The target, a DUF86 domain-containing protein from Alphaproteobacteria: MLSRTAHNALIDIRFNIALIEDFVWGFDFETFERELKTVYATTRALEIISEASRRLPDELKARHPGLLWKQMQSAGNRYRHNDDGVEASLIWRTAHDSLPPLMAVVEAELAAADLEGRQESTDP

The starting binder, a nanobody: DVQLVESGGGLVQPGGSLRLSCAASESYYIYFMMAWYRQGPGEQRELVAVIKTLGGTEYADSVKGRFTISRDNAKNMVYLLMSNLRPEDTAVYYCNRAGKEPWGQGTQVTVSS

Here is the predicted structure of the unmutated complex.
């Protein structure tokens, strides 16, 4: 059972992963790291994902132990500082290696929540 | 599971036009990045056009200026308008979420005089 806060956090994560997919489309790493506008946009979307992941309940996170929840939540501080020390390679690897398994979890949890809502609203 | 259904293909003469349509069984599916791919006889599937979540579009060089990808979120449809068709455009056309499963059955486009 998902709270309204957790449901909204999943929606935010899903949308921002989709934005990052848009932003990195057509790049390889060398072209990505030279396109600062794209690096900054991807970084901001990752910050939003990190913030939203902190709003997810521990019960949800325990269902998905294959994800590195603590690392995801703590990385957001670097992303939020707009610090020149944030490497484009970290942003690129996160977008390509970490976000696909996160999206799968988010979509599964949203699908389960939507099914529960349909059953409550439509069935006696 | 999401199902994708392509339609609108057919036999057309060189220089002709067709509009392909793509429907997804779940309405939210098509508002993410969507693409059209095509596969000619004995060939690998190739990317033709992309419409991004925020609406930007990109095209393979071979179809630029002739094909237009679009989306109607209210109708839950993605389209490919093909103009000035050439014999080399003959293929099965698929809509898809950026190369991810699932794939539909596709729709055949044949350009022949």
């Amino acid at each position: 059972m998902l709270s309204r806060t957790a449901h909204n956090a999943l929606i935010d994560i899903r949308f921002n992963i989709a934005l990052i997919e848009d932003f990195v489309w057509g790049f390889d790493f060398e072209t990505f790291e030279r396109e600062l506008k794209t690096v900054y946009a991807t970084t901001r979307a990752l910050e939003i994902i990190s913030e939203a992941s902190r709003r997810l309940p521990d019960e949800l996170k325990a269902r998905h132990p294959g994800l590195l929840w603590k690392q995801m939540q703590s990385a957001g501080n670097r992303y939020r500082h707009n610090d020149d020390g944030v490497e484009a390679s970290l942003i690129w690897r996160t977008a390509h290696d970490s976000l696909p398994p996160l999206m799968a979890v988010v979509e599964a949890e949203l699908a389960a929540a939507d099914l529960e809502g349909r059953q409550e609203s439509t069935d006696p | 599971d999401v199902q994708l259904v392509e339609s609108g293909g057919g036999l057309v003469q060189p220089g002709g036009s067709l509009r392909l349509s793509c429907a997804a069984s779940e309405s939210y599916y098509i508002y993410f990045m969507m693409a059209w791919y095509r596969q000619g006889p004995g060939e690998q599937r190739e990317l033709v056009a992309v419409i991004k979540t925020l609406g930007g579009t990109e095209y393979a060089d071979s179809v630029k200026g002739r094909f237009t990808i679009s989306r109607d979120n209210a109708k839950n449809m993605v389209y490919l308008l093909m103009s000035n068709l050439r014999p080399e455009d003959t293929a099965v056309y698929y809509c898809n979420r950026a190369g991810k499963e699932p794939w539909g059955q596709g729709t055949q486009v044949t350009v022949s005089s």

The site is mostly helical. It combines nonpolar target residues (Phe15, Ala18, Leu19, Leu110, Ala111 and the loop residue Trp25) with acids (Glu21, Asp22, Glu107, Asp114) and the basic Arg14. Numbering is sequential along each chain, following no antibody scheme.

Initially, the binder's Met33, Leu47, Val50, Lys52 and Glu58 gather around target Trp25, while its Thr53 and Leu54 hydrogen-bond to target Asp22. In CDR3, Arg97 and Lys100 form salt bridges with target Glu107 and Glu21, respectively.

Each variant is built from the best design so far, the reference, and compared with it. All structures and binding effects are computed rather than measured, and may be mistaken.

What do Y31D and F32S do in CDR1?

Prediction: The variant is predicted to bind better and becomes the reference. Position 31 has no steady contact either way. Phe32 rested against target Arg14 and Ala18, whereas serine only grazes the surface. Binder Thr53 gains a hydrogen bond to the target's Ala18 backbone, perhaps reflecting a closer fit.

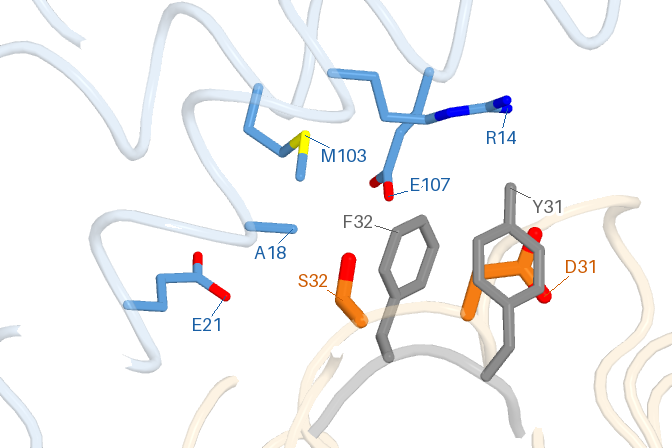
F32S and Y31D near target Arg14, Ala18 and Glu21, with old side chains gray, new ones orange and target residues blue. The close-ups each come from a single predicted structure, whose polar contacts are dashed; some don't hold up in repeat predictions, and the text doesn't count them.

What follows from Y29A with T53D?

Prediction: A large predicted loss, with no reliable placement of the binder. Tyr29 only brushed the target, but Thr53 hydrogen-bonded to target Ala18 and Asp22. An aspartate there would plausibly repel Asp22.

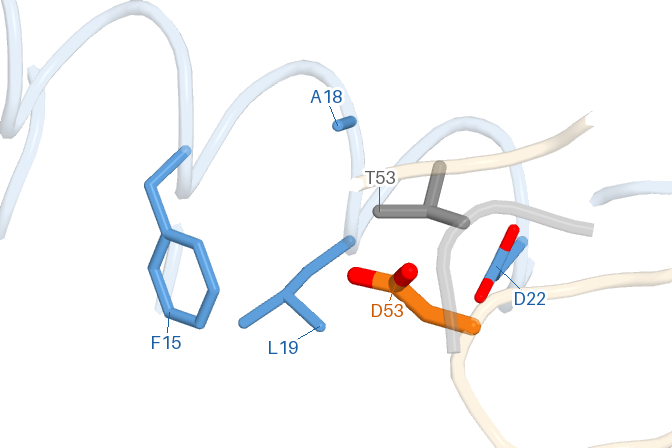
T53D beside target Ala18 and Asp22.

How does S32F fare alongside A98G?

Prediction: The pair is predicted to be neutral and is not kept. Phe32 again meets target Arg14 and Ala18, but binder Thr53 loses target Ala18 and binder Lys100 loses its salt bridge. These changes may cancel.

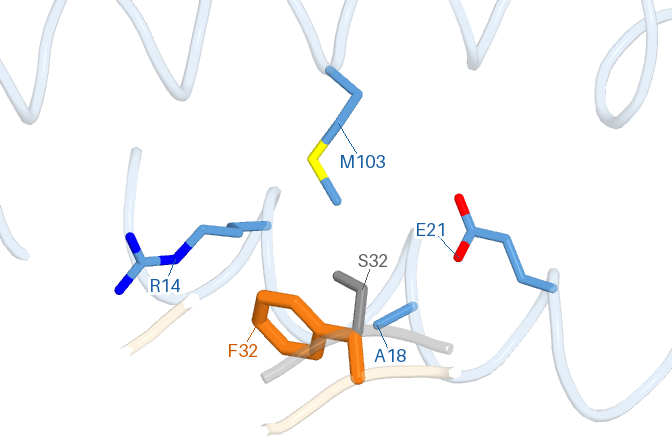
S32F near target Arg14 and Ala18.

What if Y29R accompanies R97F?

Prediction: These swaps are expected to reduce affinity. Phenylalanine cannot keep the salt bridge to target Glu107, and Arg29 brings positive charge close to target Arg14. A new bridge from binder Asp31 to that arginine apparently cannot compensate.

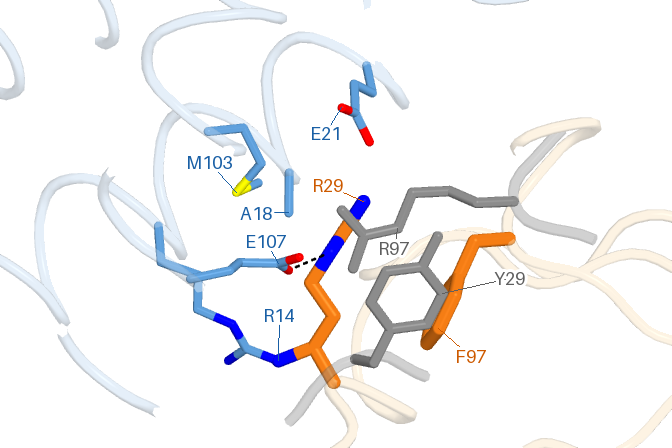
Y29R and R97F with target Arg14 and Glu107.

And Y29K with R97N, at the same positions?

Prediction: The variant is predicted to bind far worse. Neither new side chain holds a steady contact, and the bridge to target Glu107 again disappears. The contacts do not explain why this loss is larger.

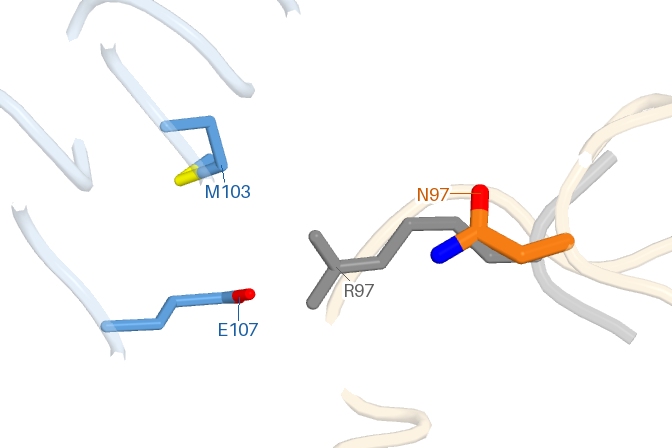
R97N near target Met103 and Glu107.

What comes of two asparagines, M33N and T53N?

Prediction: They are predicted to weaken binding greatly, and no dependable complex emerges. Met33 lay against target Trp25, a ring that short, polar asparagine probably covers poorly. The hydrogen bonds of binder Thr53 may also be disturbed.

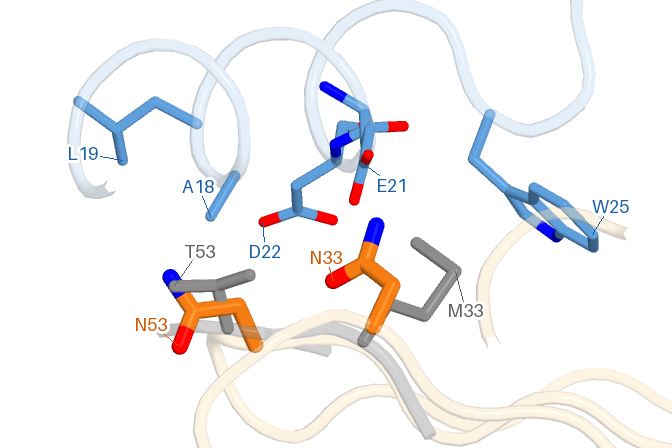
M33N and T53N near target Ala18, Asp22 and Trp25.

How about M33E with K100N?

Prediction: The pair is predicted to be strongly deleterious, leaving the binder's position uncertain. It removes the methionine on target Trp25 and the lysine paired with target Glu21, and the added negative charge likely suits this acidic patch badly.

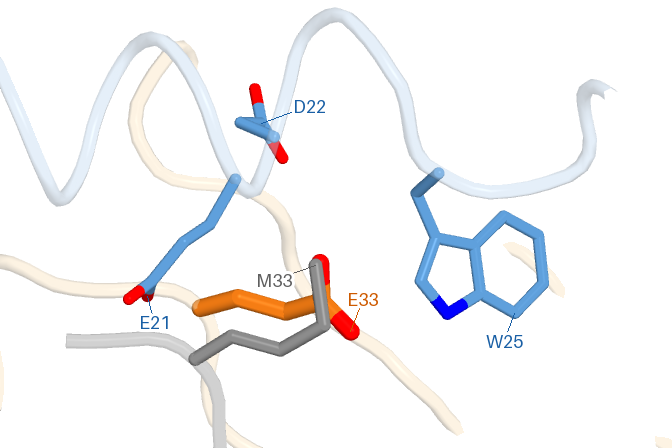
M33E near target Glu21, Asp22 and Trp25.

Do Y28H and L54F change anything?

Prediction: Affinity is expected to stay about the same, so the reference stands. Phe54 spreads across target Phe15, Ala18 and Leu19. That extra packing may be offset as His28 leaves target Arg14 and binder Thr53 loses hydrogen bonds.

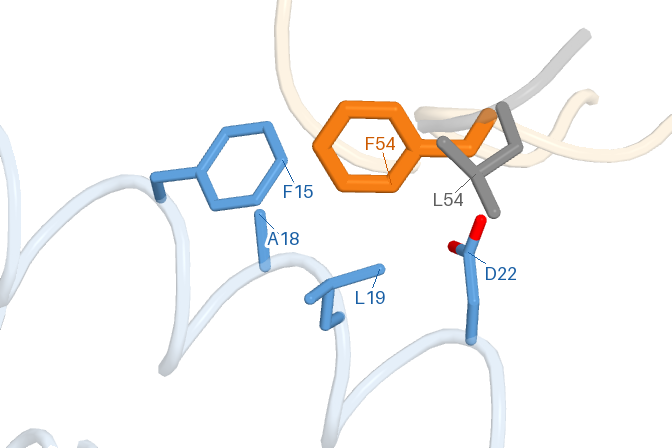
L54F with target Phe15, Ala18 and Leu19.

What happens with E26W and T53Y?

Prediction: A predicted gain, and both swaps are carried forward. Where Glu26 only skimmed target Ala111, tryptophan lies against target Glu107, Leu110 and Ala111 and hydrogen-bonds to Asp114. Tyr53 trades threonine's side-chain hydrogen bonds for packing across target Phe15, Ala18 and Leu19. Either ring may help by burying nonpolar surface.

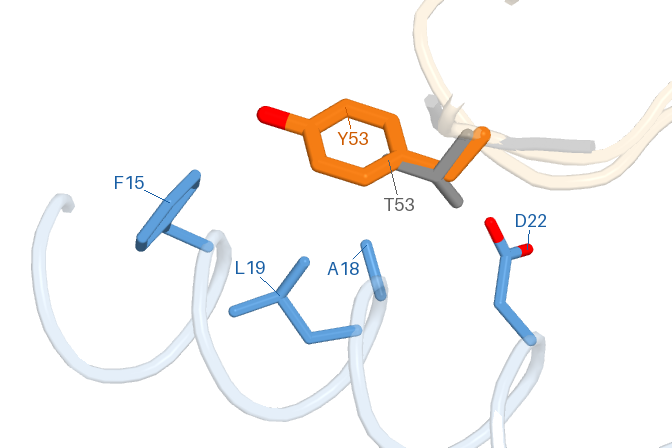
T53Y with target Phe15, Ala18, Leu19 and Asp22.

How does CDR2 respond to K52E and L54E?

Prediction: Binding is predicted to be far weaker, with no trustworthy bound arrangement. Lys52 and Leu54 both contacted target Asp22, so glutamates here probably face repulsion while sacrificing packing on target Trp25 and Leu19.

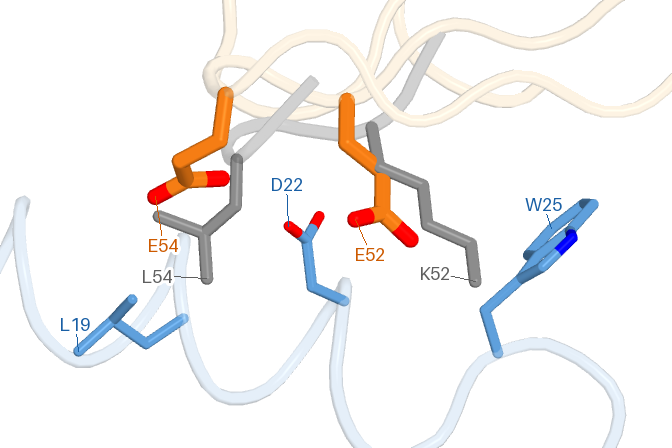
K52E and L54E, laid onto the earlier design's pose, near target Leu19, Asp22 and Trp25.

What about V50L and L54I?

Prediction: These swaps are predicted to be neutral and are left behind. Leu50 still meets target Trp25 and Ile54 still meets target Leu19, as similar hydrocarbon side chains might. Binder Gly55 adds a backbone hydrogen bond to target Asp22 without evident benefit.

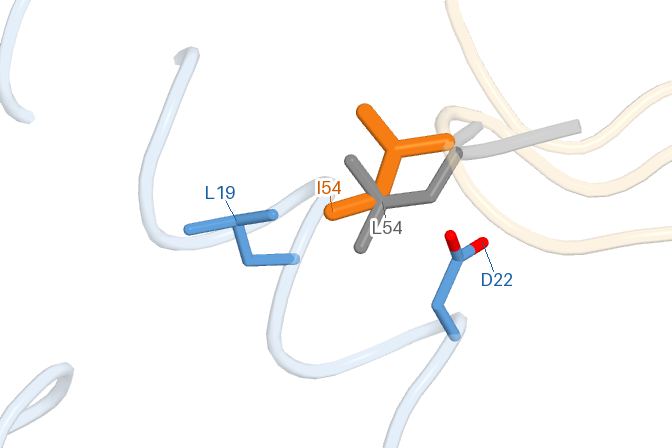
L54I beside target Leu19 and Asp22.

Where do Y28R and Y53F lead?

Prediction: They are expected to enhance affinity, giving a new reference. Arg28 keeps the backbone hydrogen bond to target Arg14 and adds a salt bridge to target Asp114. Phe53 preserves tyrosine's contacts, suggesting the hydroxyl is dispensable. The bridge is a plausible cause, though neither swap is tested alone.

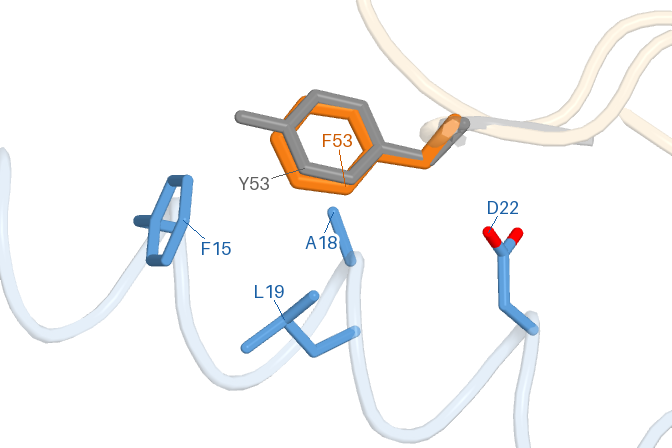
Y53F with target Phe15, Ala18 and Leu19.

What is the effect of K52Y with R97P?

Prediction: A steep predicted loss, and the binder cannot be placed with confidence. Proline removes the charge that paired with target Glu107 and may distort the backbone. Tyrosine may also fit poorly where flexible Lys52 lay against target Asp22 and Trp25.

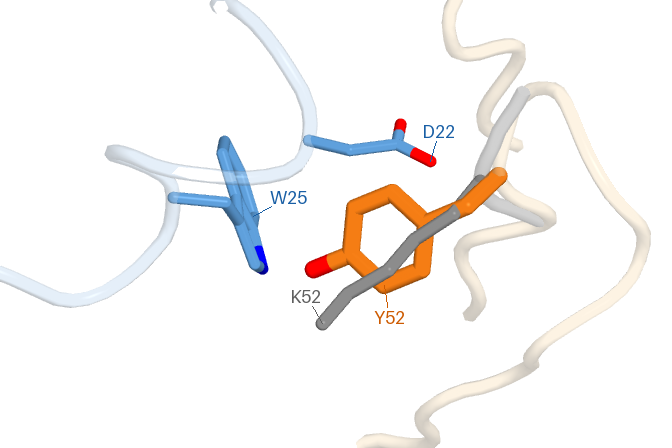
K52Y, laid onto the earlier design's pose, beside target Asp22 and Trp25.

How do W26V and K52R compare with the reference?

Prediction: The variant is predicted to bind much worse. Arg52 gains a salt bridge to target Asp22, but Val26 scarcely reaches target Ala111. Losing tryptophan's broad packing and hydrogen bond seems to outweigh the new charge pair.

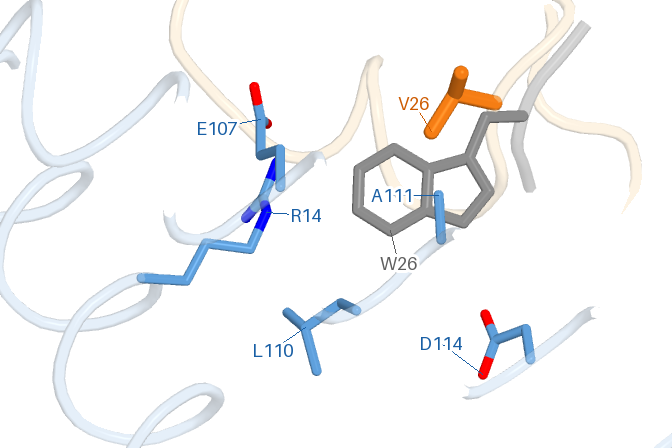
W26V near target Glu107, Leu110, Ala111 and Asp114.

What do R28K and Y29F bring?

Prediction: Though chemically conservative, they are expected to reduce affinity sharply. Lys28 makes no bridge to target Asp114 and hardly meets target Arg14. Binder Trp26 and Asp31 lose their hydrogen bonds to those residues too, suggesting that the CDR1 contacts depend on one another.

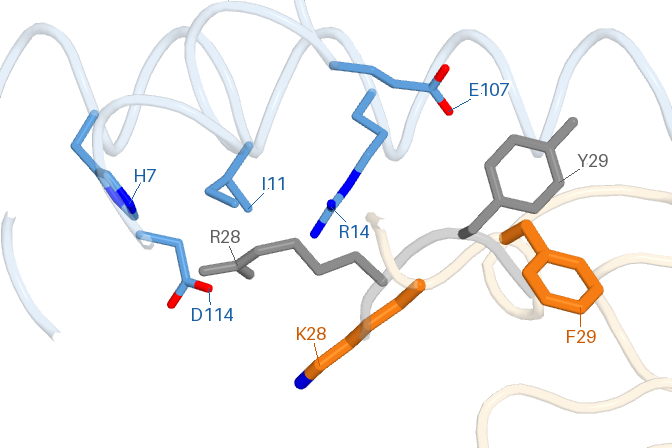
R28K and Y29F near target Arg14, Glu107 and Asp114.

What if R28Y is paired with F53I?

Prediction: This is predicted to weaken binding. Tyr28 settles against target Ile11 and Arg14 but gives up the Asp114 bridge. Ile53 still covers the nonpolar patch, so the lost charge pair is the more visible explanation.

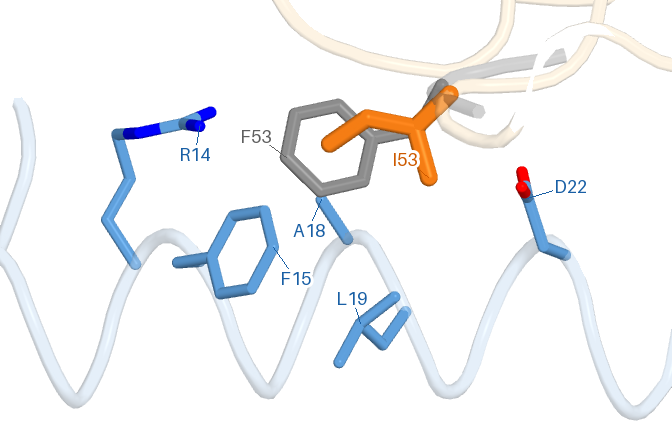
F53I with target Phe15, Ala18, Leu19 and Asp22.

How do Y29M and K100L fare?

Prediction: A predicted loss, despite added contacts. Met29 makes a backbone hydrogen bond to target Arg14, and Leu100 leans on target Pro100. These apparently do not replace lysine's salt bridge with target Glu21.

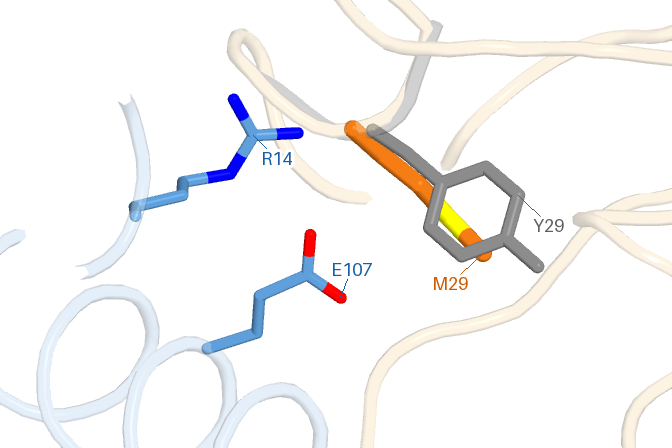
Y29M near target Arg14 and Glu107.

What results from R97N with K100Y?

Prediction: The pair is predicted to be deleterious. Asn97 hydrogen-bonds to target Glu21 and Tyr100 touches target Pro100, but both CDR3 salt bridges vanish. Neutral side chains seem poorer partners for these acids.

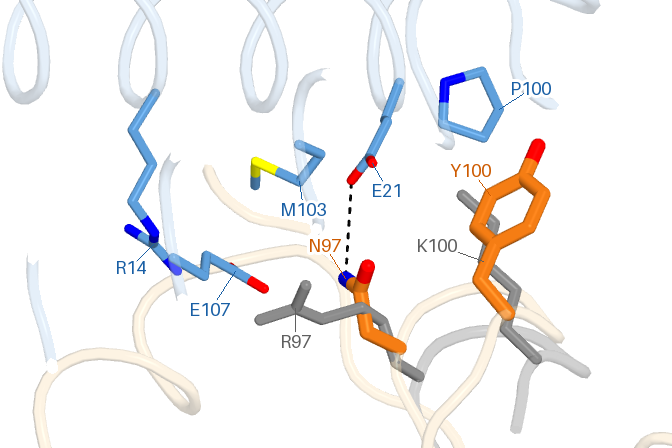
R97N and K100Y near target Glu21, Pro100 and Glu107.

The best design overall carries E26W, Y28R, Y31D, F32S and T53F, and is predicted to bind far better than the start, with a confidently modelled interface: DVQLVESGGGLVQPGGSLRLSCAASWSRYIDSMMAWYRQGPGEQRELVAVIKFLGGTEYADSVKGRFTISRDNAKNMVYLLMSNLRPEDTAVYYCNRAGKEPWGQGTQVTVSS

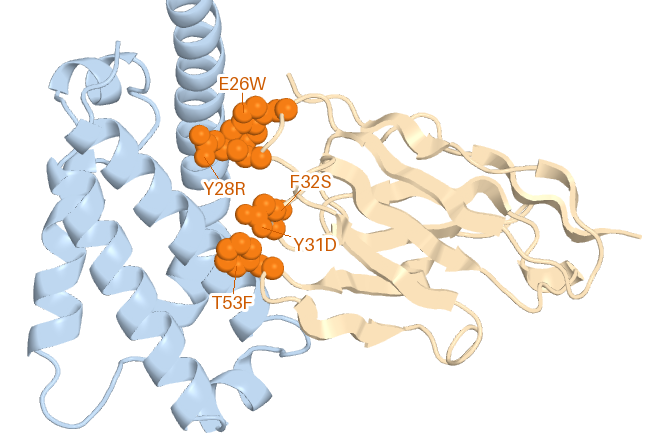
The whole final complex, with the target pale blue, the binder pale orange and side chains that differ from the start as orange spheres.

The predictions favor a binder that covers the target's nonpolar patches and pairs with its acids. For packing, that means tryptophan at binder position 26 against target Leu110 and Ala111, and an aromatic ring at 53 over target Phe15, Ala18 and Leu19. Binder Met33 and Lys52 are best kept against target Trp25, while positions 50 and 54 tolerate the other nonpolar side chains tried.

For charge, they favor binder Arg28, Arg97 and Lys100 opposite target Asp114, Glu107 and Glu21, respectively. They disfavor acids at binder positions 33 and 52 to 54, a small side chain at 26, and trading salt bridges for packing, and even lysine may not replace Arg28. Because the swaps come in pairs, each single-position preference remains an inference.